Student: The target is the regulatory protein RecX from Gammaproteobacteria: MSTDDQTRKIAVSLRRRAMDYLARREHSVSELRRKLTEKFPETEKQLLESVLSTLQDDGLLSDQRFAESYVRARFNKGYGPQYIFSHLKNAGVPDDISSQELGIDENEWVSNLQKVVCKRFGKPLPEPGTLAWAKLERFAQARGFRGNHLQKLRYQRSEGEV

The starting design is an 87-residue minibinder: MEEEEEKEDAALLAKILARRARREFKPGKGNPGLFERDRRLLEKVDLDGVLEFVEEKKEENPKKKAIYEPLISFLKKVKEIREKRKQ

How does it sit?

Tutor: Every structure and binding effect here is computed, not measured. Binder helix 1 lays Leu12 and Ile16 over a hydrophobic patch formed by target Met19, Leu22, Ala23 and Leu60. On one side, binder Glu5, Glu8 and Asp9 pair with target arginines; on the other, binder Arg19 and Arg20 pair with target Glu26. Helix 2 adds contacts around target Asp58, Leu60 and Arg65.

Student: Take binder Asp9 to Tyr with Gly49 to Leu. Asp9 salt-bridges target Arg15 and touches Met19; Gly49, in helix 3, has no stable target contact. How would you characterise the outcome?

Tutor: Greatly improved predicted binding, so this variant becomes the current lead. Tyr9 lies against target Arg15 and Met19, while Leu49 stays off the interface. The ring may bury more surface, or leucine may steady its helix, but their effects aren't separated.

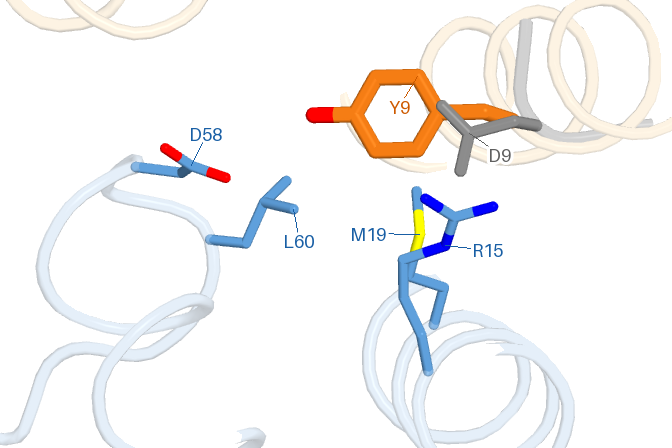
Asp9 to Tyr beside target Arg15 and Met19, with the old side chain gray, the new one orange and target residues blue. Each close-up shows one of several predicted models, with close polar atoms joined by dashes; the description keeps to bonds found in a majority of the models.

Student: Glu5 pairs with target Arg8, and Arg37 with target Glu68. Which way does affinity move with Glu5 to Ala and Arg37 to Gln?

Tutor: Sharply downward, in the prediction. Ala5 loses hold of the target and Gln37 only grazes target Arg65. Losing the salt bridges probably hurts, though either mutation could dominate.

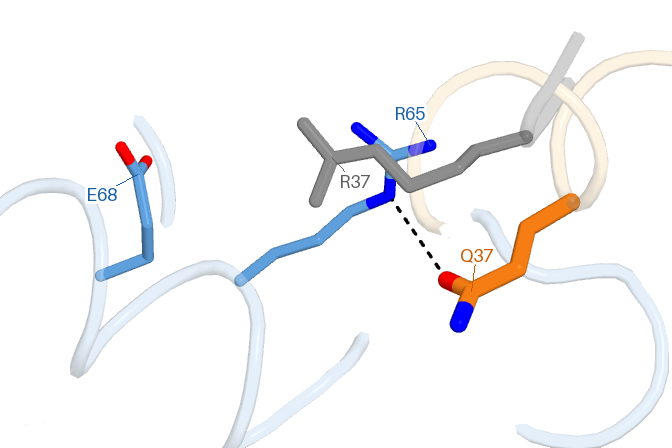
Arg37 to Gln near target Arg65 and Glu68.

Student: Met1 brushes target Arg8, while Leu12 and Ile16 flank target Met19. Do Met1 to Ala, Leu12 to His and Ile16 to Val make a stronger or weaker binder?

Tutor: A weaker one, as modelled. His12 hydrogen-bonds to target Asp20 but leaves Arg16, Val16 no longer reaches target Met19, and Ala1 has no partner. Poorer hydrophobic coverage may outweigh the new bond.

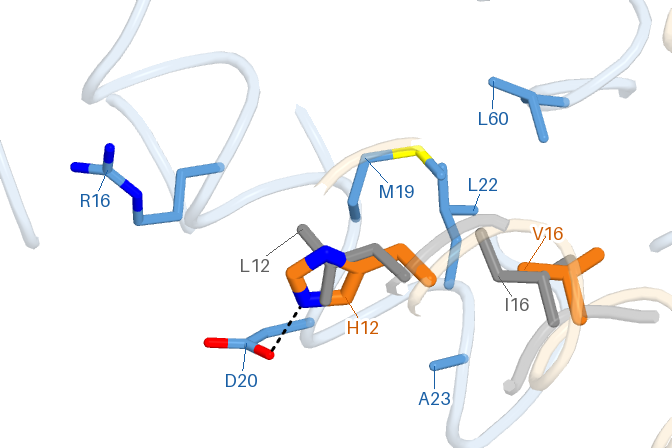
Leu12 to His and Ile16 to Val against target Arg16, Met19, Asp20 and Leu22.

Student: Arg19 and Arg20 hold target Glu26 and nearby backbone; Leu41 rests on target Asp58 and Leu60. Arg19 to Trp, Arg20 to Val and Leu41 to Ser: gain, loss, or wash?

Tutor: A large predicted loss. The binder can't be placed reliably, so there are no new contacts to interpret. Stripping out charge pairing and packing together is a plausible cause.

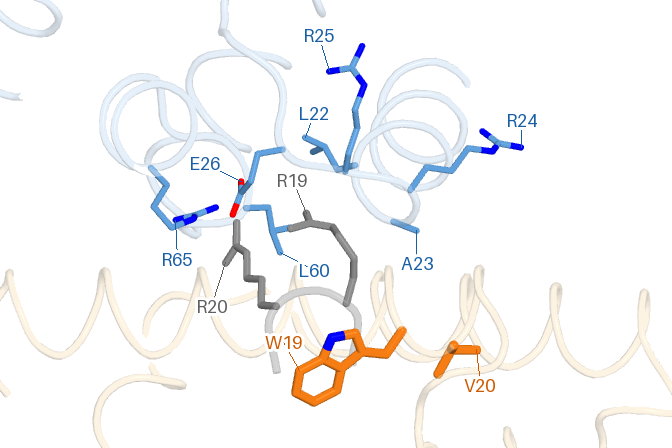
Arg19 to Trp and Arg20 to Val near target Arg24, Glu26 and Arg65.

Student: Leu13 skims target Met19 and Leu60; Arg23 hydrogen-bonds to target Ser69. What comes of Leu13 to Ile with Arg23 to Tyr?

Tutor: Binding is predicted to be impaired. Ile13 meets target Met19 and Tyr23 leans on target Arg72, but binder Ile16 and Glu5 lose contacts. Those knock-on changes may cost more than the new packing supplies.

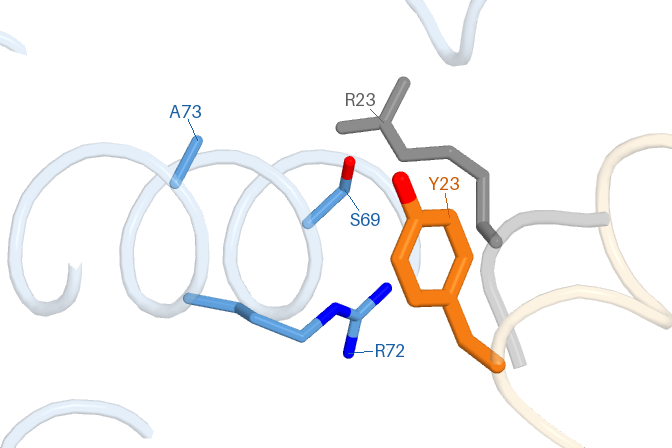
Arg23 to Tyr near target Ser69 and Arg72.

Student: Arg19 bonds to target Leu22's backbone and runs along Arg24 to Glu26; Arg37 contacts target Arg65 and Glu68. Where does affinity go with Arg19 to Lys and Arg37 to Ser?

Tutor: Computed affinity falls steeply. Lys19 keeps only target Arg24, and Ser37 sits against target Gly59 and Arg65. Lysine retains the charge but perhaps can't replace arginine's branched hydrogen-bonding group, although Ser37 may contribute too.

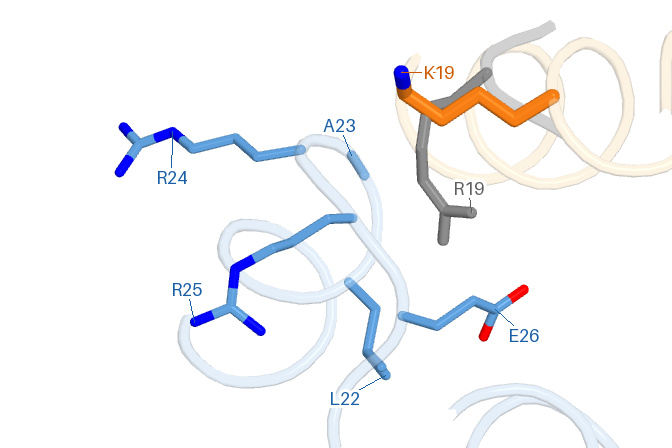
Arg19 to Lys beside target Leu22, Arg24 and Glu26.

Student: Asp38 salt-bridges target Arg65, whereas Pro27 and Ile67 lack steady target partners. Is a variant with Pro27 to Leu, Asp38 to Phe and Ile67 to Val stronger or weaker?

Tutor: Neither; predicted binding is about equal, and the current lead stays. Leu27 reaches target Arg72, Phe38 covers target Leu60, and Val67 remains uninvolved. New packing may offset the lost bridge.

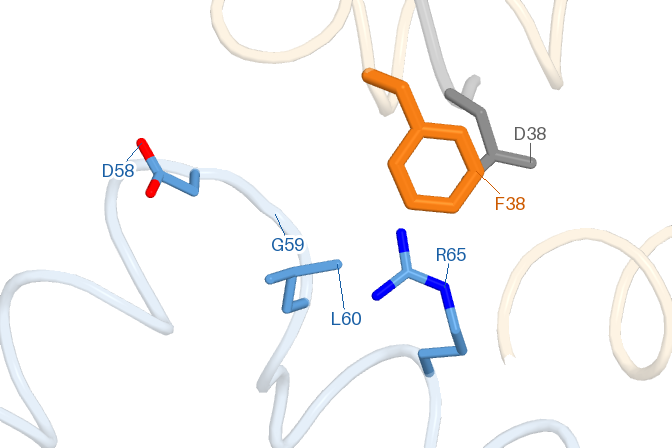
Asp38 to Phe near target Leu60 and Arg65.

Student: Tyr9 lies on target Arg15 and Met19; Arg23 bonds to target Ser69, near Arg72. Tyr9 to Glu with Arg23 to Glu: gain, loss, or wash?

Tutor: A predicted wash, so neither is kept. Glu9 salt-bridges target Arg15 and still touches Met19, while Glu23 makes only glancing contact. Apparently position 9 can manage without a ring.

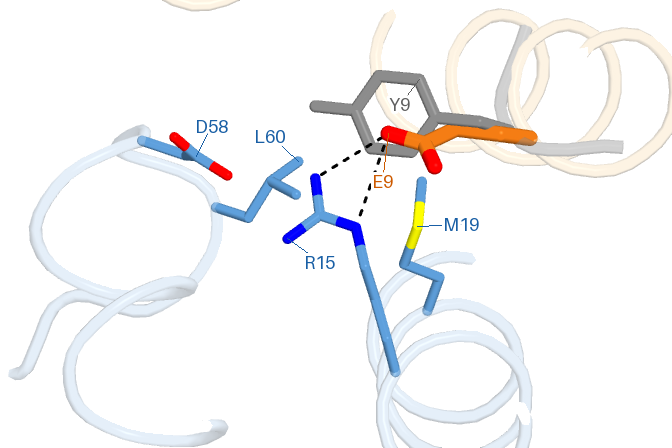
Tyr9 to Glu beside target Arg15 and Met19.

Student: Arg20 binds target Glu26 and the Gly59 and Leu60 backbone, Glu36 has no regular target contact, and Arg37 pairs with target Glu68. Characterise Arg20 to Gln, Glu36 to Val and Arg37 to Phe.

Tutor: Severely impaired binding, by prediction. All three new residues merely brush the target, suggesting that nothing replaces the arginines' polar interactions.

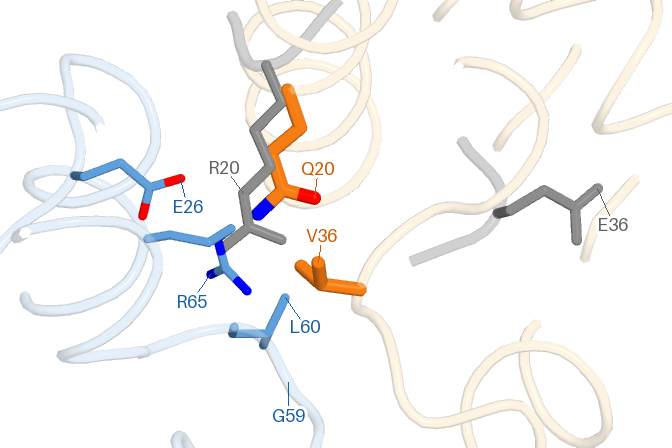
Arg20 to Gln and Glu36 to Val near target Glu26, Gly59 and Arg65.

Student: Leu12 touches target Arg16, Met19 and Asp20; Glu24 pairs with target Arg72; Leu41 covers target Asp58 and Leu60. Which way do Leu12 to Ile, Glu24 to Asp and Leu41 to His move affinity?

Tutor: Far downward, as computed. Asp24 bridges target Arg65 and Arg72, and His41 bonds to target Asp58's backbone. However, Ile12 loses target Asp20, and binder Glu5 and Tyr9 shed contacts, so helix 1 may be seated less well.

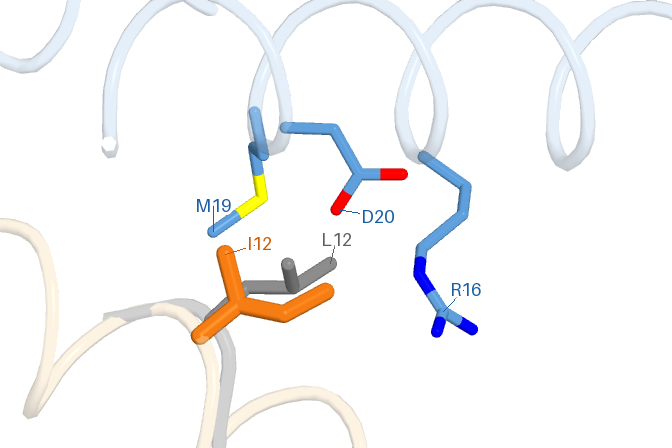
Leu12 to Ile against target Arg16, Met19 and Asp20.

Student: Arg23, Arg37 and Asp38 engage target Ser69, Glu68 and Arg65 respectively. Stronger or weaker with Arg23 to Glu, Arg37 to Asp and Asp38 to Phe?

Tutor: Neither; it is expected to bind about as well as the current lead, which stays. The new residues hardly engage the target, but binder Glu2 and Glu24 gain bridges to target Lys9 and Arg65, possibly compensating. So Arg37 is replaceable here, a caution against blaming it alone for earlier losses.

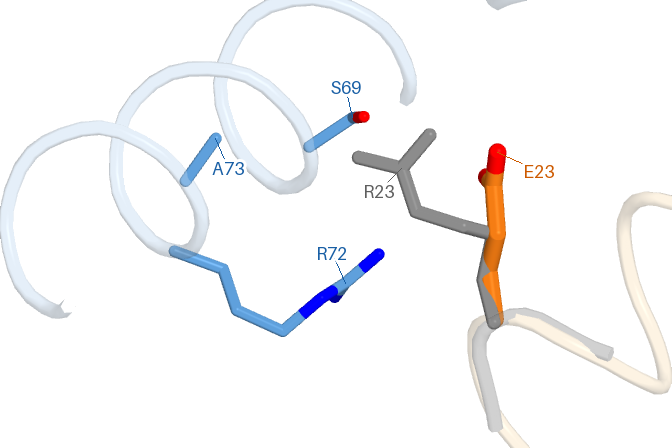
Arg23 to Glu near target Ser69 and Arg72.

Student: Glu5, Glu8 and Asp38 pair with target Arg8, Arg16 and Arg65 respectively. Glu5 to Asp, Glu8 to Ser and Asp38 to Arg: gain, loss, or wash?

Tutor: A heavy modelled loss. Asp5 switches to target Arg16, which Ser8 scarcely reaches, and Arg38 finds no partner. The longer glutamates may be needed to hold target Arg8 and Arg16 at once.

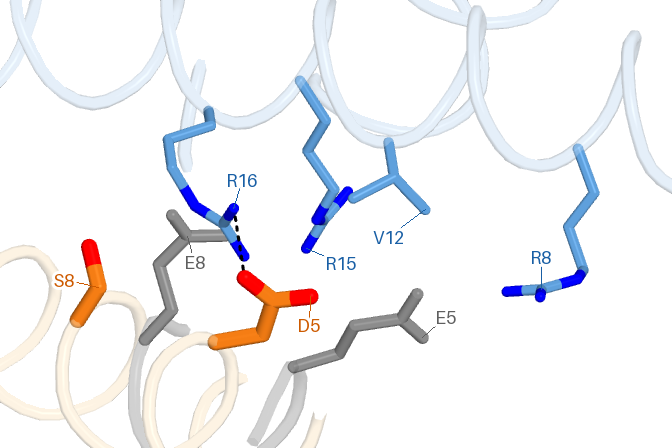
Glu5 to Asp and Glu8 to Ser near target Arg8 and Arg16.

Student: Glu8 pairs with target Arg16, and Ile16 sits in the hydrophobic patch. What is the outcome of Glu8 to Lys with Ile16 to Leu?

Tutor: Predicted binding is badly impaired, with no trustworthy placement of the binder. Lysine could repel target Arg16, or leucine could fit poorly, but there are no contacts to decide by.

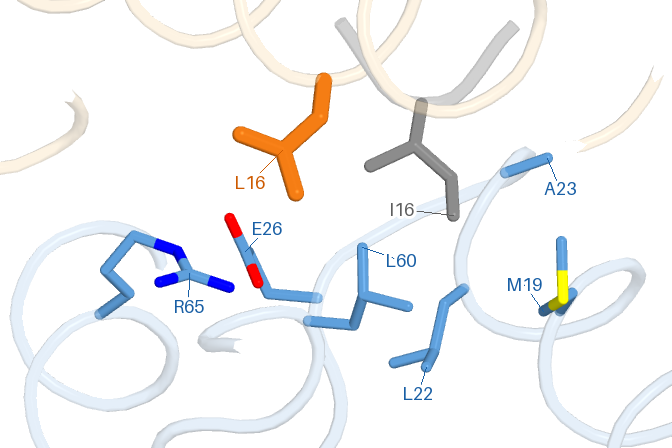
Ile16 to Leu near target Met19, Leu22, Ala23 and Leu60.

Student: Tyr9 covers target Arg15 and Met19, Arg20 bridges target Glu26, and Arg40 grazes target Asp57. How does affinity move with Tyr9 to Phe, Arg20 to Trp and Arg40 to Gln?

Tutor: It is predicted to drop sharply. Phe9 keeps its packing and adds target Arg16, Gln40 disengages, and Trp20 retains only target Arg65. Losing Arg20's salt bridge and backbone bonds seems the likeliest cause.

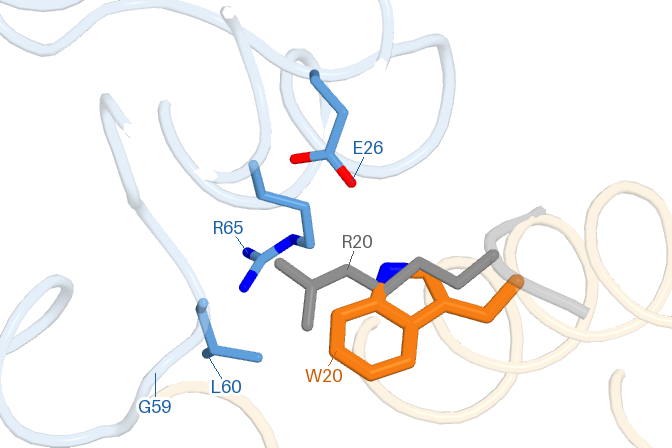
Arg20 to Trp near target Glu26, Gly59, Leu60 and Arg65.

Student: Glu8 holds target Arg16, and Arg20 holds target Glu26. Is Glu8 to Trp with Arg20 to Gln stronger or weaker than the current lead?

Tutor: Much weaker, as modelled. The binder shifts, with Trp8 on target Met19 and Gln20 just skimming target Arg65 and Glu68. The original salt bridges probably help keep helix 1 in register.

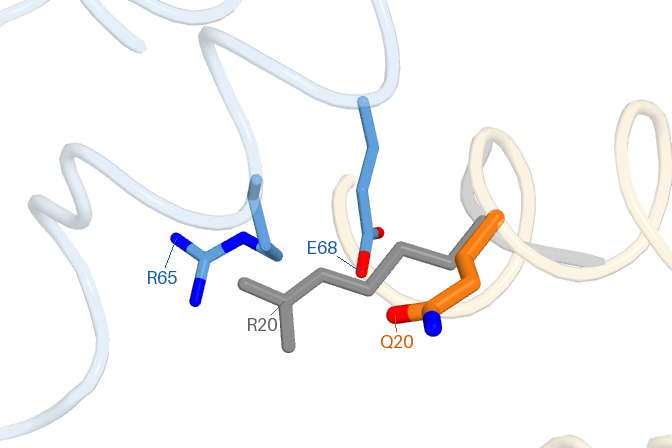
Arg20 to Gln near target Arg65 and Glu68, with the old binder laid onto the new pose.

Student: Asp38 pairs with target Arg65; Phe35 and Lys84 make no lasting target contact. Phe35 to Tyr, Asp38 to Phe and Lys84 to Ala: gain, loss, or wash?

Tutor: A predicted gain, making this the current lead. Phe38 settles on target Gly59 and Leu60, while binder Arg19 and Arg20 find new backbone bonds to target Arg24 and Leu22. The ring may extend the hydrophobic contact, but earlier variants carrying it only broke even. Tyr35 or Ala84 may therefore help indirectly, though neither engages the target.

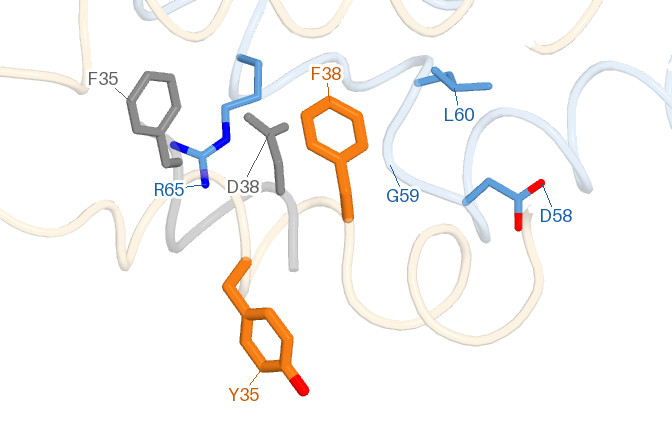
Asp38 to Phe and Phe35 to Tyr, with target Gly59, Leu60 and Arg65.

Student: Which design is best overall?

Tutor: That one, predicted to bind far better than the start. It carries Asp9 to Tyr, Phe35 to Tyr, Asp38 to Phe, Gly49 to Leu and Lys84 to Ala: MEEEEEKEYAALLAKILARRARREFKPGKGNPGLYERFRRLLEKVDLDLVLEFVEEKKEENPKKKAIYEPLISFLKKVKEIREARKQ

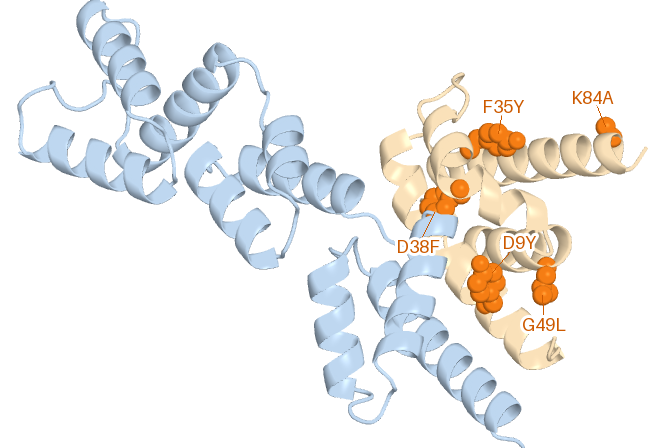
The final complex, with the target pale blue, the binder pale orange and side chains that differ from the start as orange spheres.

Student: So what does RecX want from a binder?

Tutor: The predictions favor a helix with a hydrophobic middle between charged anchors. Binder Leu12 and Ile16 cover the patch around target Met19, Glu5 and Glu8 meet target Arg8 and Arg16, and binder Arg19 and Arg20 grip the target backbone and Glu26. Position 9 accepts tyrosine or glutamate against target Arg15, while binder Phe38 and Leu41 supply hydrophobic cover for target Leu60. Binder positions 23 and 37 can tolerate change, depending on context.

Because the mutations come in groups, these preferences are inferences. Still, the predictions argue against removing the helix 1 anchors, especially Arg20, and against assuming that similar side chains are interchangeable at binder positions 12, 16 and 19.